# Tuning an antibody against a sulfurtransferase

The target is a sulfurtransferase from Nitrososphaerota.

Target sequence: MANKVTSKELRDRKYQYMFVDVREADELEKGKIDGAVHMPLGQLIRKARHDELKDLKRKKICTYCSGGYRGNMAADELNNQGFDAVTIEGGYSAWKDGEETKRDNNSIE

Starting antibody Fv, numbered sequentially along each chain: VH: QVQLVQSGAEVKKPGASVKVSCKAFGYTFTGHYIHWVRQAPGQGLEWVGWINPKDGDTKYAQKFQGRVTMTRDTSISTAYMELSRLRSDDTAVYYCARTLSIDPMYPWDVWGQGTMVTVSS VL: DIQMTQSPSSVSASVGDRVTIACRASQDIVYFLNWYQQRPGKAPQLLIYAASKLHSGVPSRFSGSGSGTDFTLTINSLQPEDFATYYCQQAEQSPLTFGGGTKLEIK

This is the structural model for those sequences.
């Protein structure tokens, strides 16, 4: 199981991670994490299994997708292949919510 | 408890449009994607597209691009699929289904009961 | 687009039998494969996701296996309620595509 890290913690340590966006290309049109490398989920896993990503083993990797499913699967597989990978809890949706920093003042619902 | 309830059967003539509704009960509507799938009589399943109820974002199978519109009304927890310029080969049962969580590639754990759309002269 | 081929298209079996259904993808989908069961007149239901993970509430007589292009659904000790059509579906990339289905008939 890959470690899930909150978007808040990742923003505090942003410089420590290489972000990898595992979404399909058209999903990035509505935004992505600045500086993220785009590598769709299947492509990432196939390259990792075929030893085509050796230079990434020195890096702390944070995989993400829209809601966390694909990002978690990517991070799990990378860790099985000897990488140092985490994923964003709640994916890009949670990252984007934290970036806007909006707060509902009505806490009783 | 958790369920998706679809609108009733429709009979349409070629060239018309149909709008099928899918009302969610028992869960946070905006926390799950809604996919639409169809099944022609005696045939397999065919993916039509998805909608993210949180922001209204959609993706359609290329076959339906330009003829399908998926929308939602979060105030009544309802997703819609409208298919225009109907042909006889659009005759099918149309299902809505939700993903396990907020990502379009999660498997689909809850399905609506289906809506039969019949297109005939 | 990724084509999914199921075999056999139908199978007859008796209660208590072991049944195996095959699903082949036209390209490597790793393990991003789901299995759905559709009983006559009903909507499909999720059985298995990620090739081998049993969905909550699904009986343990169902199992899935495979990776890459070749996948298998196995039903051990077939029960009368297992009379249904079974569909595999790839979830590696859009468009999401299904196998043609396998109709399981109980003798």

Every complex here is modelled, and every binding outcome is a prediction rather than a measurement.

## The heavy CDR3 and light CDR1 loops

Q: Do heavy D103L and light V30A improve complementarity with the target?

A: No, predicted binding worsens sharply. In the starting design, our first template, heavy Asp103 forms a salt bridge with target Arg70 and hydrogen-bonds to the backbone of target Gly67, while light Val30 rests against target Ile45. The variant cannot be placed reliably, but leucine's side chain can make neither polar bond, and alanine offers less packing surface.

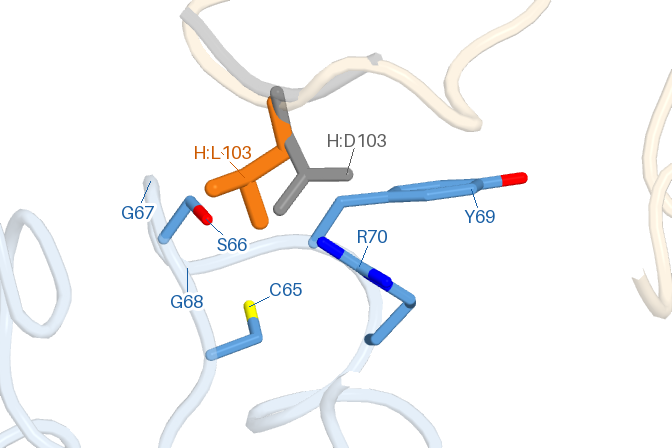
Heavy D103L overlaid on the template's pose near target Gly67 and Arg70, with the old side chain gray, the new one orange and the target blue. Only one of the repeated predictions is pictured each time, with dashes for its possible hydrogen bonds; some don't hold up in repeat predictions, and the text doesn't count them.

Q: Should I expect light Y31R and F32W to boost binding?

A: No, expect a decline. Light Tyr31 touches target Met73, and light Phe32 covers the hydrophobic patch of target Leu41, Ile45 and Met73. The new contacts are uncertain, though an added charge and a larger ring may suit this surface poorly.

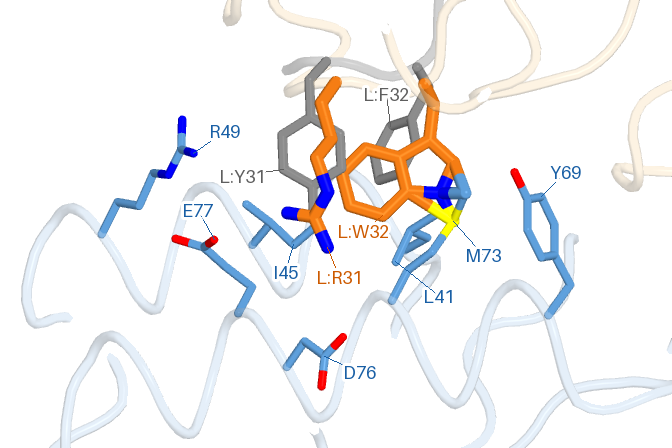
Light Y31R and F32W near target Leu41, Ile45, Arg49 and Met73.

## Light CDR3 and the heavy loops

Q: How do heavy P104L and light S94A compare with the template?

A: They probably underperform it by a wide margin. Heavy Pro104 leans on target Arg70, and light Ser94 hydrogen-bonds to target Glu24 through both backbone and side chain. No dependable pose emerges, and losing either proline's rigidity or serine's hydroxyl could be responsible.

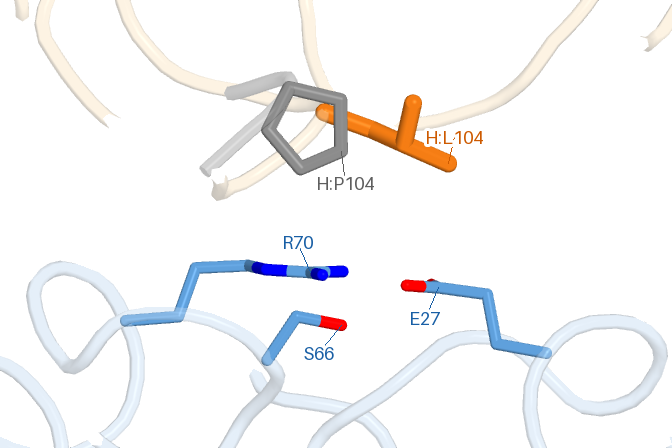
Heavy P104L near target Glu27, Ser66 and Arg70.

Q: What is the binding consequence of heavy D57N with light S94V?

A: Greatly reduced binding is predicted. Heavy Asp57 lies against target Lys30, and asparagine removes its complementary charge. Valine at light 94 has no hydroxyl to offer target Glu24. Both are plausible costs, although the variant's placement is unresolved.

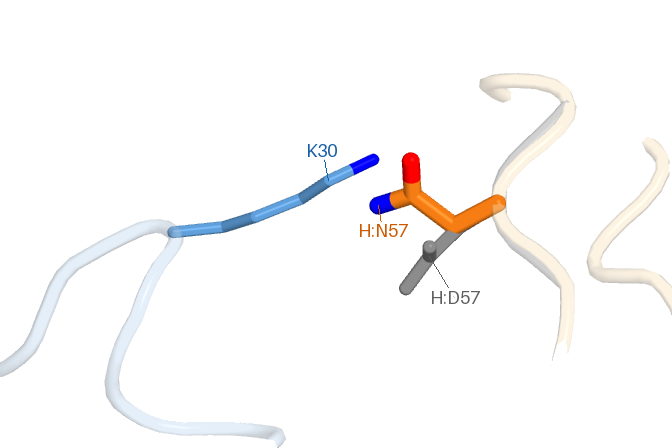
Heavy D57N overlaid on the template's pose beside target Lys30.

Q: I only have budget for variants that improve binding. Does heavy I102L with light S94F qualify?

A: It doesn't; predicted binding falls steeply. Heavy Ile102 bonds backbone to backbone with target Gly67, which leucine could do too. With no clear pose to inspect, suspicion leans toward the bulky phenylalanine replacing light Ser94 beside target Glu24.

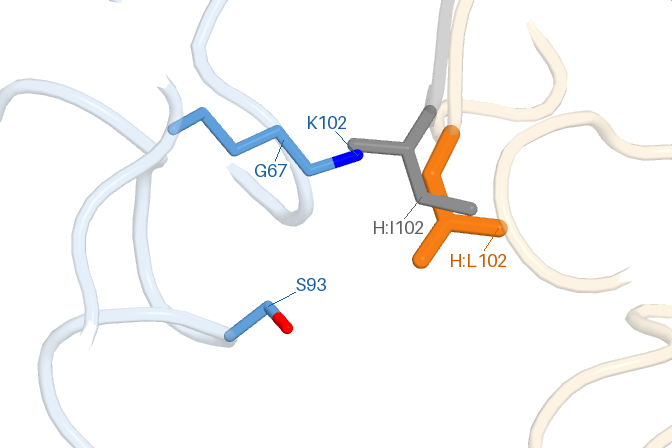
Heavy I102L near target Gly67, Ser93 and Lys102.

## Along the target helix from Leu41 to Arg46

Q: Do heavy Y106W and light F32Y make this a weaker binder?

A: Yes, a much weaker one in the prediction. Heavy Tyr106 sits against target Tyr69, and light Phe32 faces the hydrophobic patch. Both swaps add bulk, and the second brings a hydroxyl to a greasy surface. Crowding is a reasonable guess, but the new geometry is unclear.

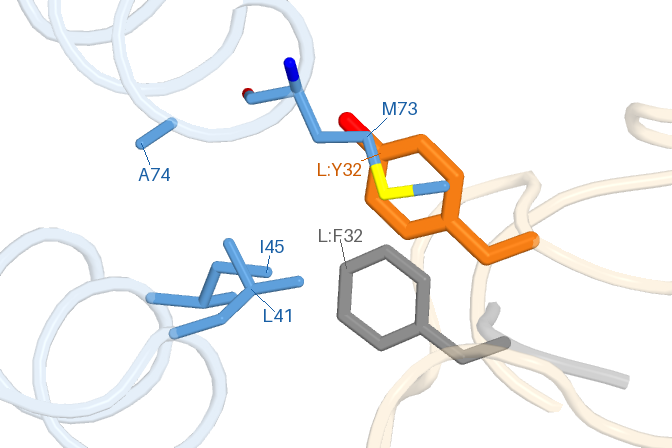
Light F32Y near target Leu41, Ile45 and Met73.

Q: Do light A50L and E92W improve the fit at the interface?

A: No, computed binding worsens greatly. Light Ala50 only grazes target Tyr69 and Met73, whereas light Glu92 hydrogen-bonds to the backbone of target Gly42 and pairs with target Arg46. The variant finds no convincing position, perhaps because it gives up that charge pair while enlarging both side chains.

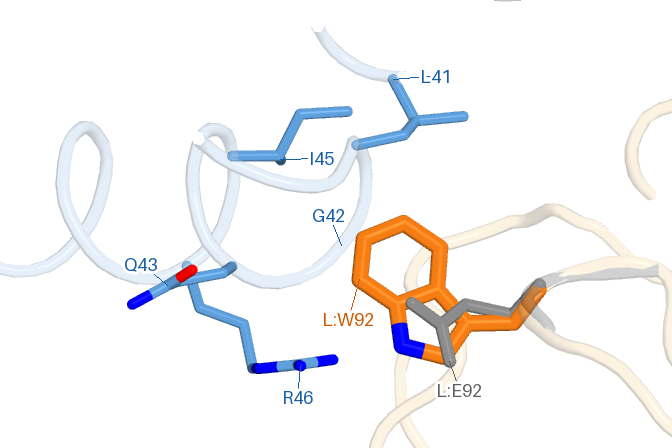
Light E92W overlaid on the template's pose near target Gly42 and Arg46.

## Around target Glu24 and Arg70

Q: Should I expect a boost from heavy P104N and light Q93Y?

A: No, expect a steep decline. Light Gln93 just brushes target Glu24, while heavy Pro104 meets target Arg70. The new contacts are unknown, but a second setback involving this proline suggests it may help shape the loop.

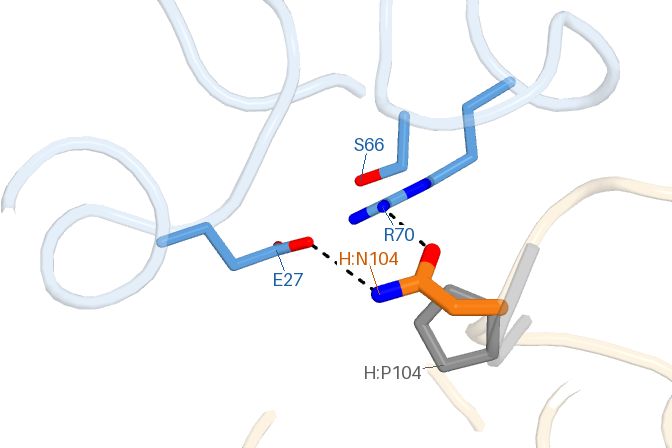
Heavy P104N near target Glu27, Ser66 and Arg70.

Q: How does heavy D57F with light S94A measure up to the template?

A: It probably falls far short. Phenylalanine removes the negative charge beside target Lys30, and alanine removes the hydroxyl that bonds to target Glu24. There is no trustworthy pose, and the paired swaps leave the blame undivided.

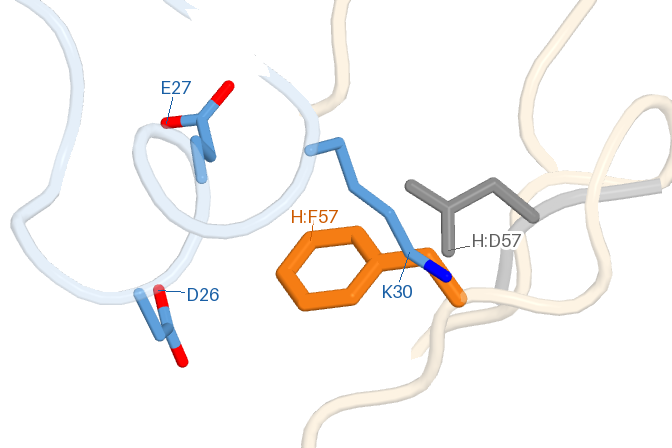
Heavy D57F near target Asp26, Glu27 and Lys30.

Q: In short, what do heavy D103S and Y106S do to binding?

A: Predicted binding is much reduced. Both original residues touch target Tyr69, and heavy Asp103 also pairs with target Arg70. Serine is neutral, so the missing salt bridge is a likely cost, though the modelled complex is too uncertain to confirm it.

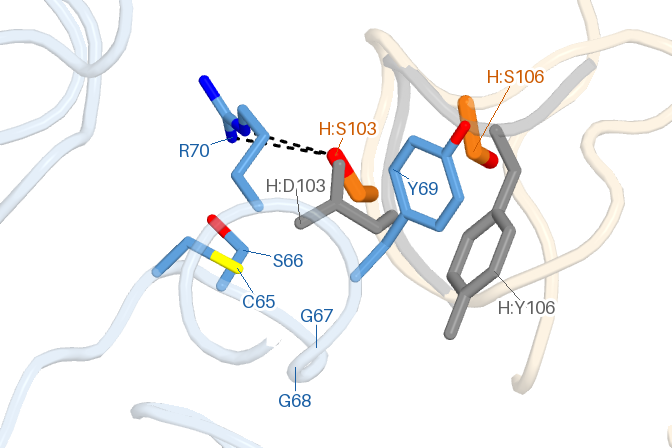
Heavy D103S and Y106S near target Gly67, Tyr69 and Arg70.

## The hydrophobic patch and its surroundings

Q: On a budget reserved for improvements, does heavy I102F with light F32L qualify?

A: It qualifies; predicted binding rises substantially. Heavy Phe102 keeps the backbone bond to target Gly67 and adds packing against target Ser93. Light Leu32 holds target Leu41 and Met73 but releases Ile45, while light Tyr31 now reaches target Ile45 and Arg49. Light Glu92 loses its hydrogen bond to target Gly42.

The added ring may fill spare room, and the smaller leucine may let its neighbour settle. Neither swap is tested alone, and both enter the template.

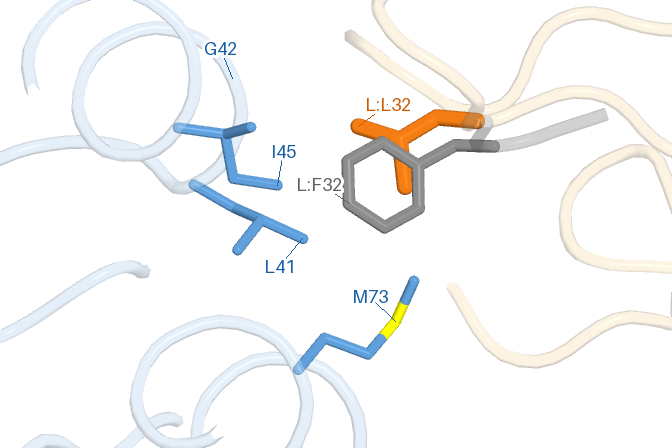
Light F32L near target Leu41, Ile45 and Met73.

Q: Do light L32Y and S94D weaken the binder?

A: Yes, it is predicted to be far weaker. Tyrosine puts a large, polar-tipped ring where leucine meets target Leu41 and Met73. Aspartate puts a negative charge where serine bonds to target Glu24. Crowding and repulsion are both plausible, with no firm pose to distinguish them.

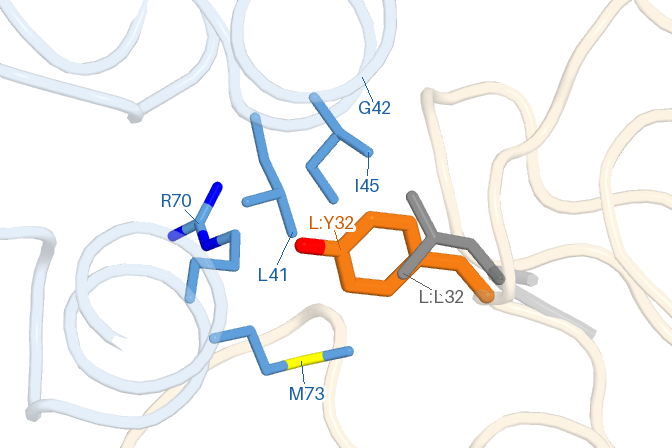
Light L32Y overlaid on the template's pose near target Leu41, Ile45 and Met73.

Q: Is complementarity any better with light V30Q and E92Q?

A: No, modelled binding worsens markedly. Glutamine makes light 30 polar beside target Ile45, and at light 92 it cannot preserve the salt bridge to target Arg46. This reasoning rests on chemistry, since the variant does not settle convincingly on the target.

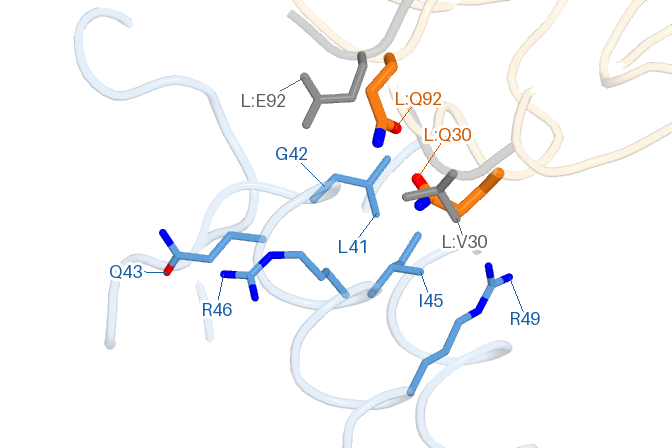
Light V30Q and E92Q near target Gly42, Ile45 and Arg46.

Q: Are heavy Y33L and light Y31W likely to boost binding?

A: No, expect a large decline. Heavy Tyr33 hydrogen-bonds to target Ser66, whereas leucine makes no lasting contact. Light Trp31 keeps tyrosine's contacts with target Ile45 and Met73 but misses Arg49. Either loss could contribute.

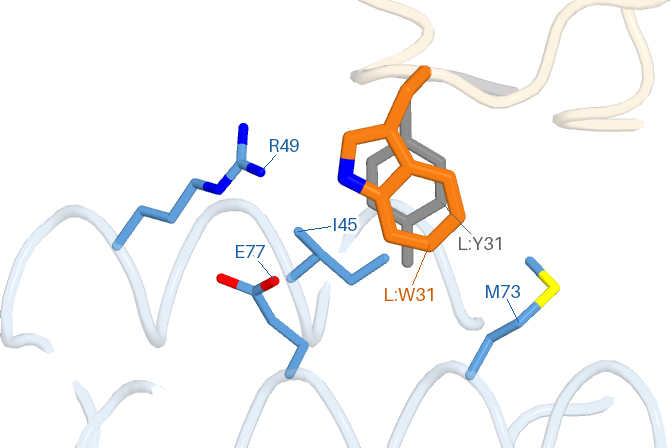
Light Y31W near target Ile45, Arg49 and Met73.

## Heavy CDR3 against target Tyr69 and Arg70

Q: How do heavy L100G and M105Y fare against the template?

A: They probably outperform it, and both are carried forward. Heavy Tyr105 keeps methionine's contact with target Arg70 and adds target Glu24. Heavy 100 has no consistent contact before or after.

Meanwhile, target Glu24 loses its salt bridge to heavy Lys59 and its bond to the backbone of light Ser94, and heavy Pro104 leaves target Arg70. These mixed changes do not readily explain the gain.

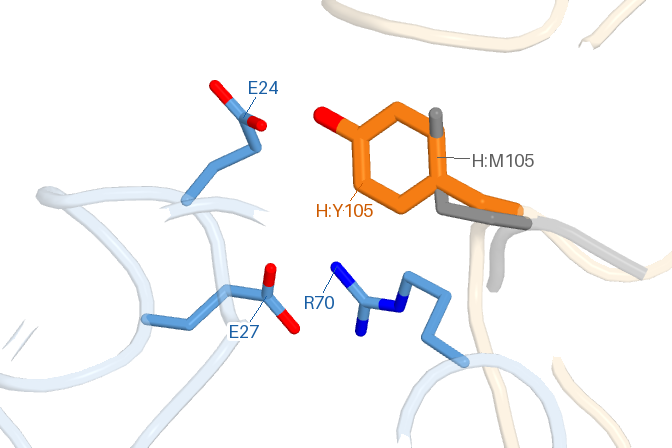
Heavy M105Y near target Glu24, Glu27 and Arg70.

Q: What is the net effect of heavy Y105M and Y106A?

A: Enhanced binding is predicted, and this variant becomes the template. The restored heavy Met105 keeps target Arg70 but drops Glu24, and heavy Ala106 still touches target Tyr69. Heavy Lys59 regains its salt bridge with target Glu24, while heavy Gly100 and Ser101 now hydrogen-bond to the backbone of target Ile108. Trimming the loop may make room for the target's tail.

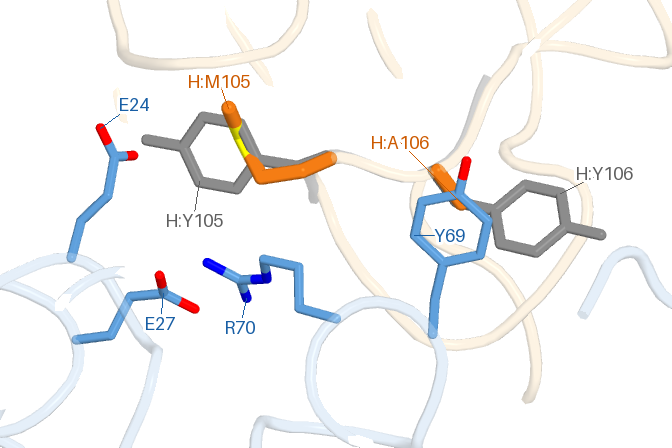
Heavy Y105M and Y106A near target Glu24, Tyr69 and Arg70.

## The charged contacts

Q: If I can only fund improvements, does heavy Y33T with heavy D103Y qualify?

A: It doesn't; expected binding drops heavily. Heavy Tyr33 only skims target Ser66 in this template, but heavy Asp103 still contacts target Tyr69 and pairs with Arg70. Trading that charge for a bulky ring is the likelier problem, though the new arrangement is undetermined.

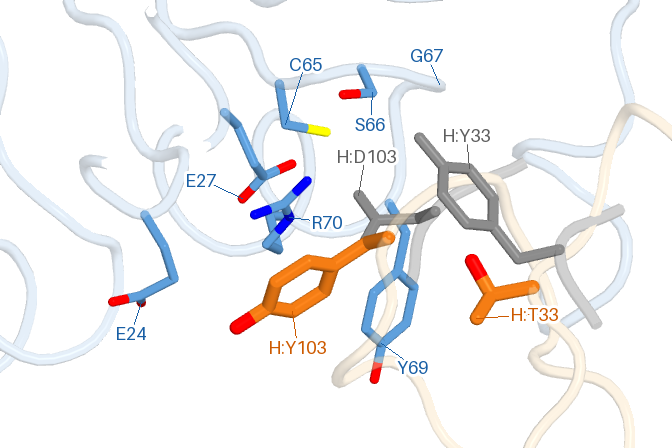
Heavy Y33T and D103Y near target Ser66, Tyr69 and Arg70.

Q: Do heavy D57S and light E92L make for a weaker binder?

A: Yes, weaker by prediction. Heavy Ser57 still touches target Lys30, and light Leu92 still touches target Gly42, but the salt bridge to target Arg46 disappears. Target Arg49 also loses its contacts with light Tyr31 and Ser67. Packing alone seems a poor substitute for glutamate's charge.

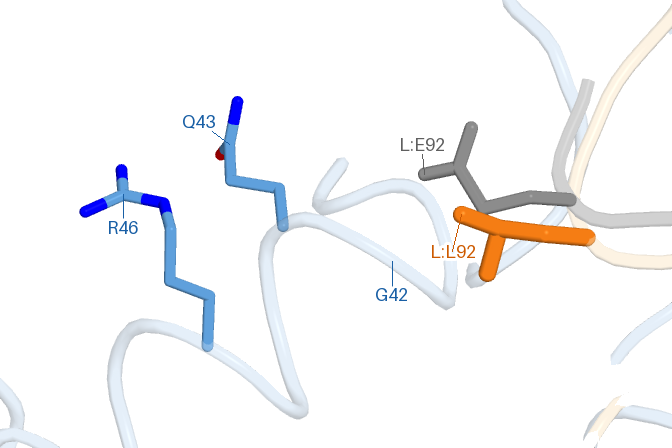
Light E92L near target Gly42, Gln43 and Arg46.

## The whole interface

The best design carries heavy L100G, I102F and Y106A with light F32L, and is predicted to bind far better than the start.

Its sequence: VH: QVQLVQSGAEVKKPGASVKVSCKAFGYTFTGHYIHWVRQAPGQGLEWVGWINPKDGDTKYAQKFQGRVTMTRDTSISTAYMELSRLRSDDTAVYYCARTGSFDPMAPWDVWGQGTMVTVSS VL: DIQMTQSPSSVSASVGDRVTIACRASQDIVYLLNWYQQRPGKAPQLLIYAASKLHSGVPSRFSGSGSGTDFTLTINSLQPEDFATYYCQQAEQSPLTFGGGTKLEIK

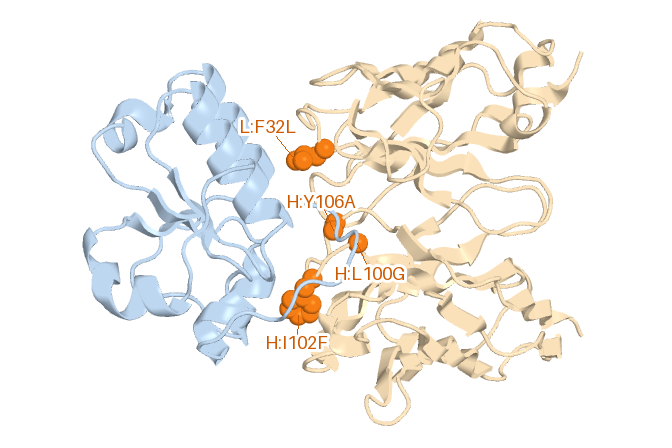
The final complex, with the target pale blue, the binder pale orange and side chains that differ from the start as orange spheres.

The predictions favor a binder that matches this target's charges: heavy Asp103 for target Arg70, light Glu92 for target Arg46, heavy Lys59 for target Glu24 and Asp26, and heavy Lys54 for target Asp97. They also favor keeping light Ser94's small hydroxyl beside target Glu24, and light Val30 and Tyr31 against target Ile45.

Size preferences are local. The favored heavy CDR3 has an aromatic ring at 102 against target Gly67 and Ser93, proline at 104, and small residues at 100 and 106. At light 32, leucine appears to suit target Leu41 and Met73.

Because the swaps come in pairs, each preference is an inference. Still, the predictions argue against neutralising the acids at heavy 57, heavy 103 or light 92, replacing light Ser94, heavy Tyr33 or heavy Pro104, or putting tyrosine or tryptophan at light 32.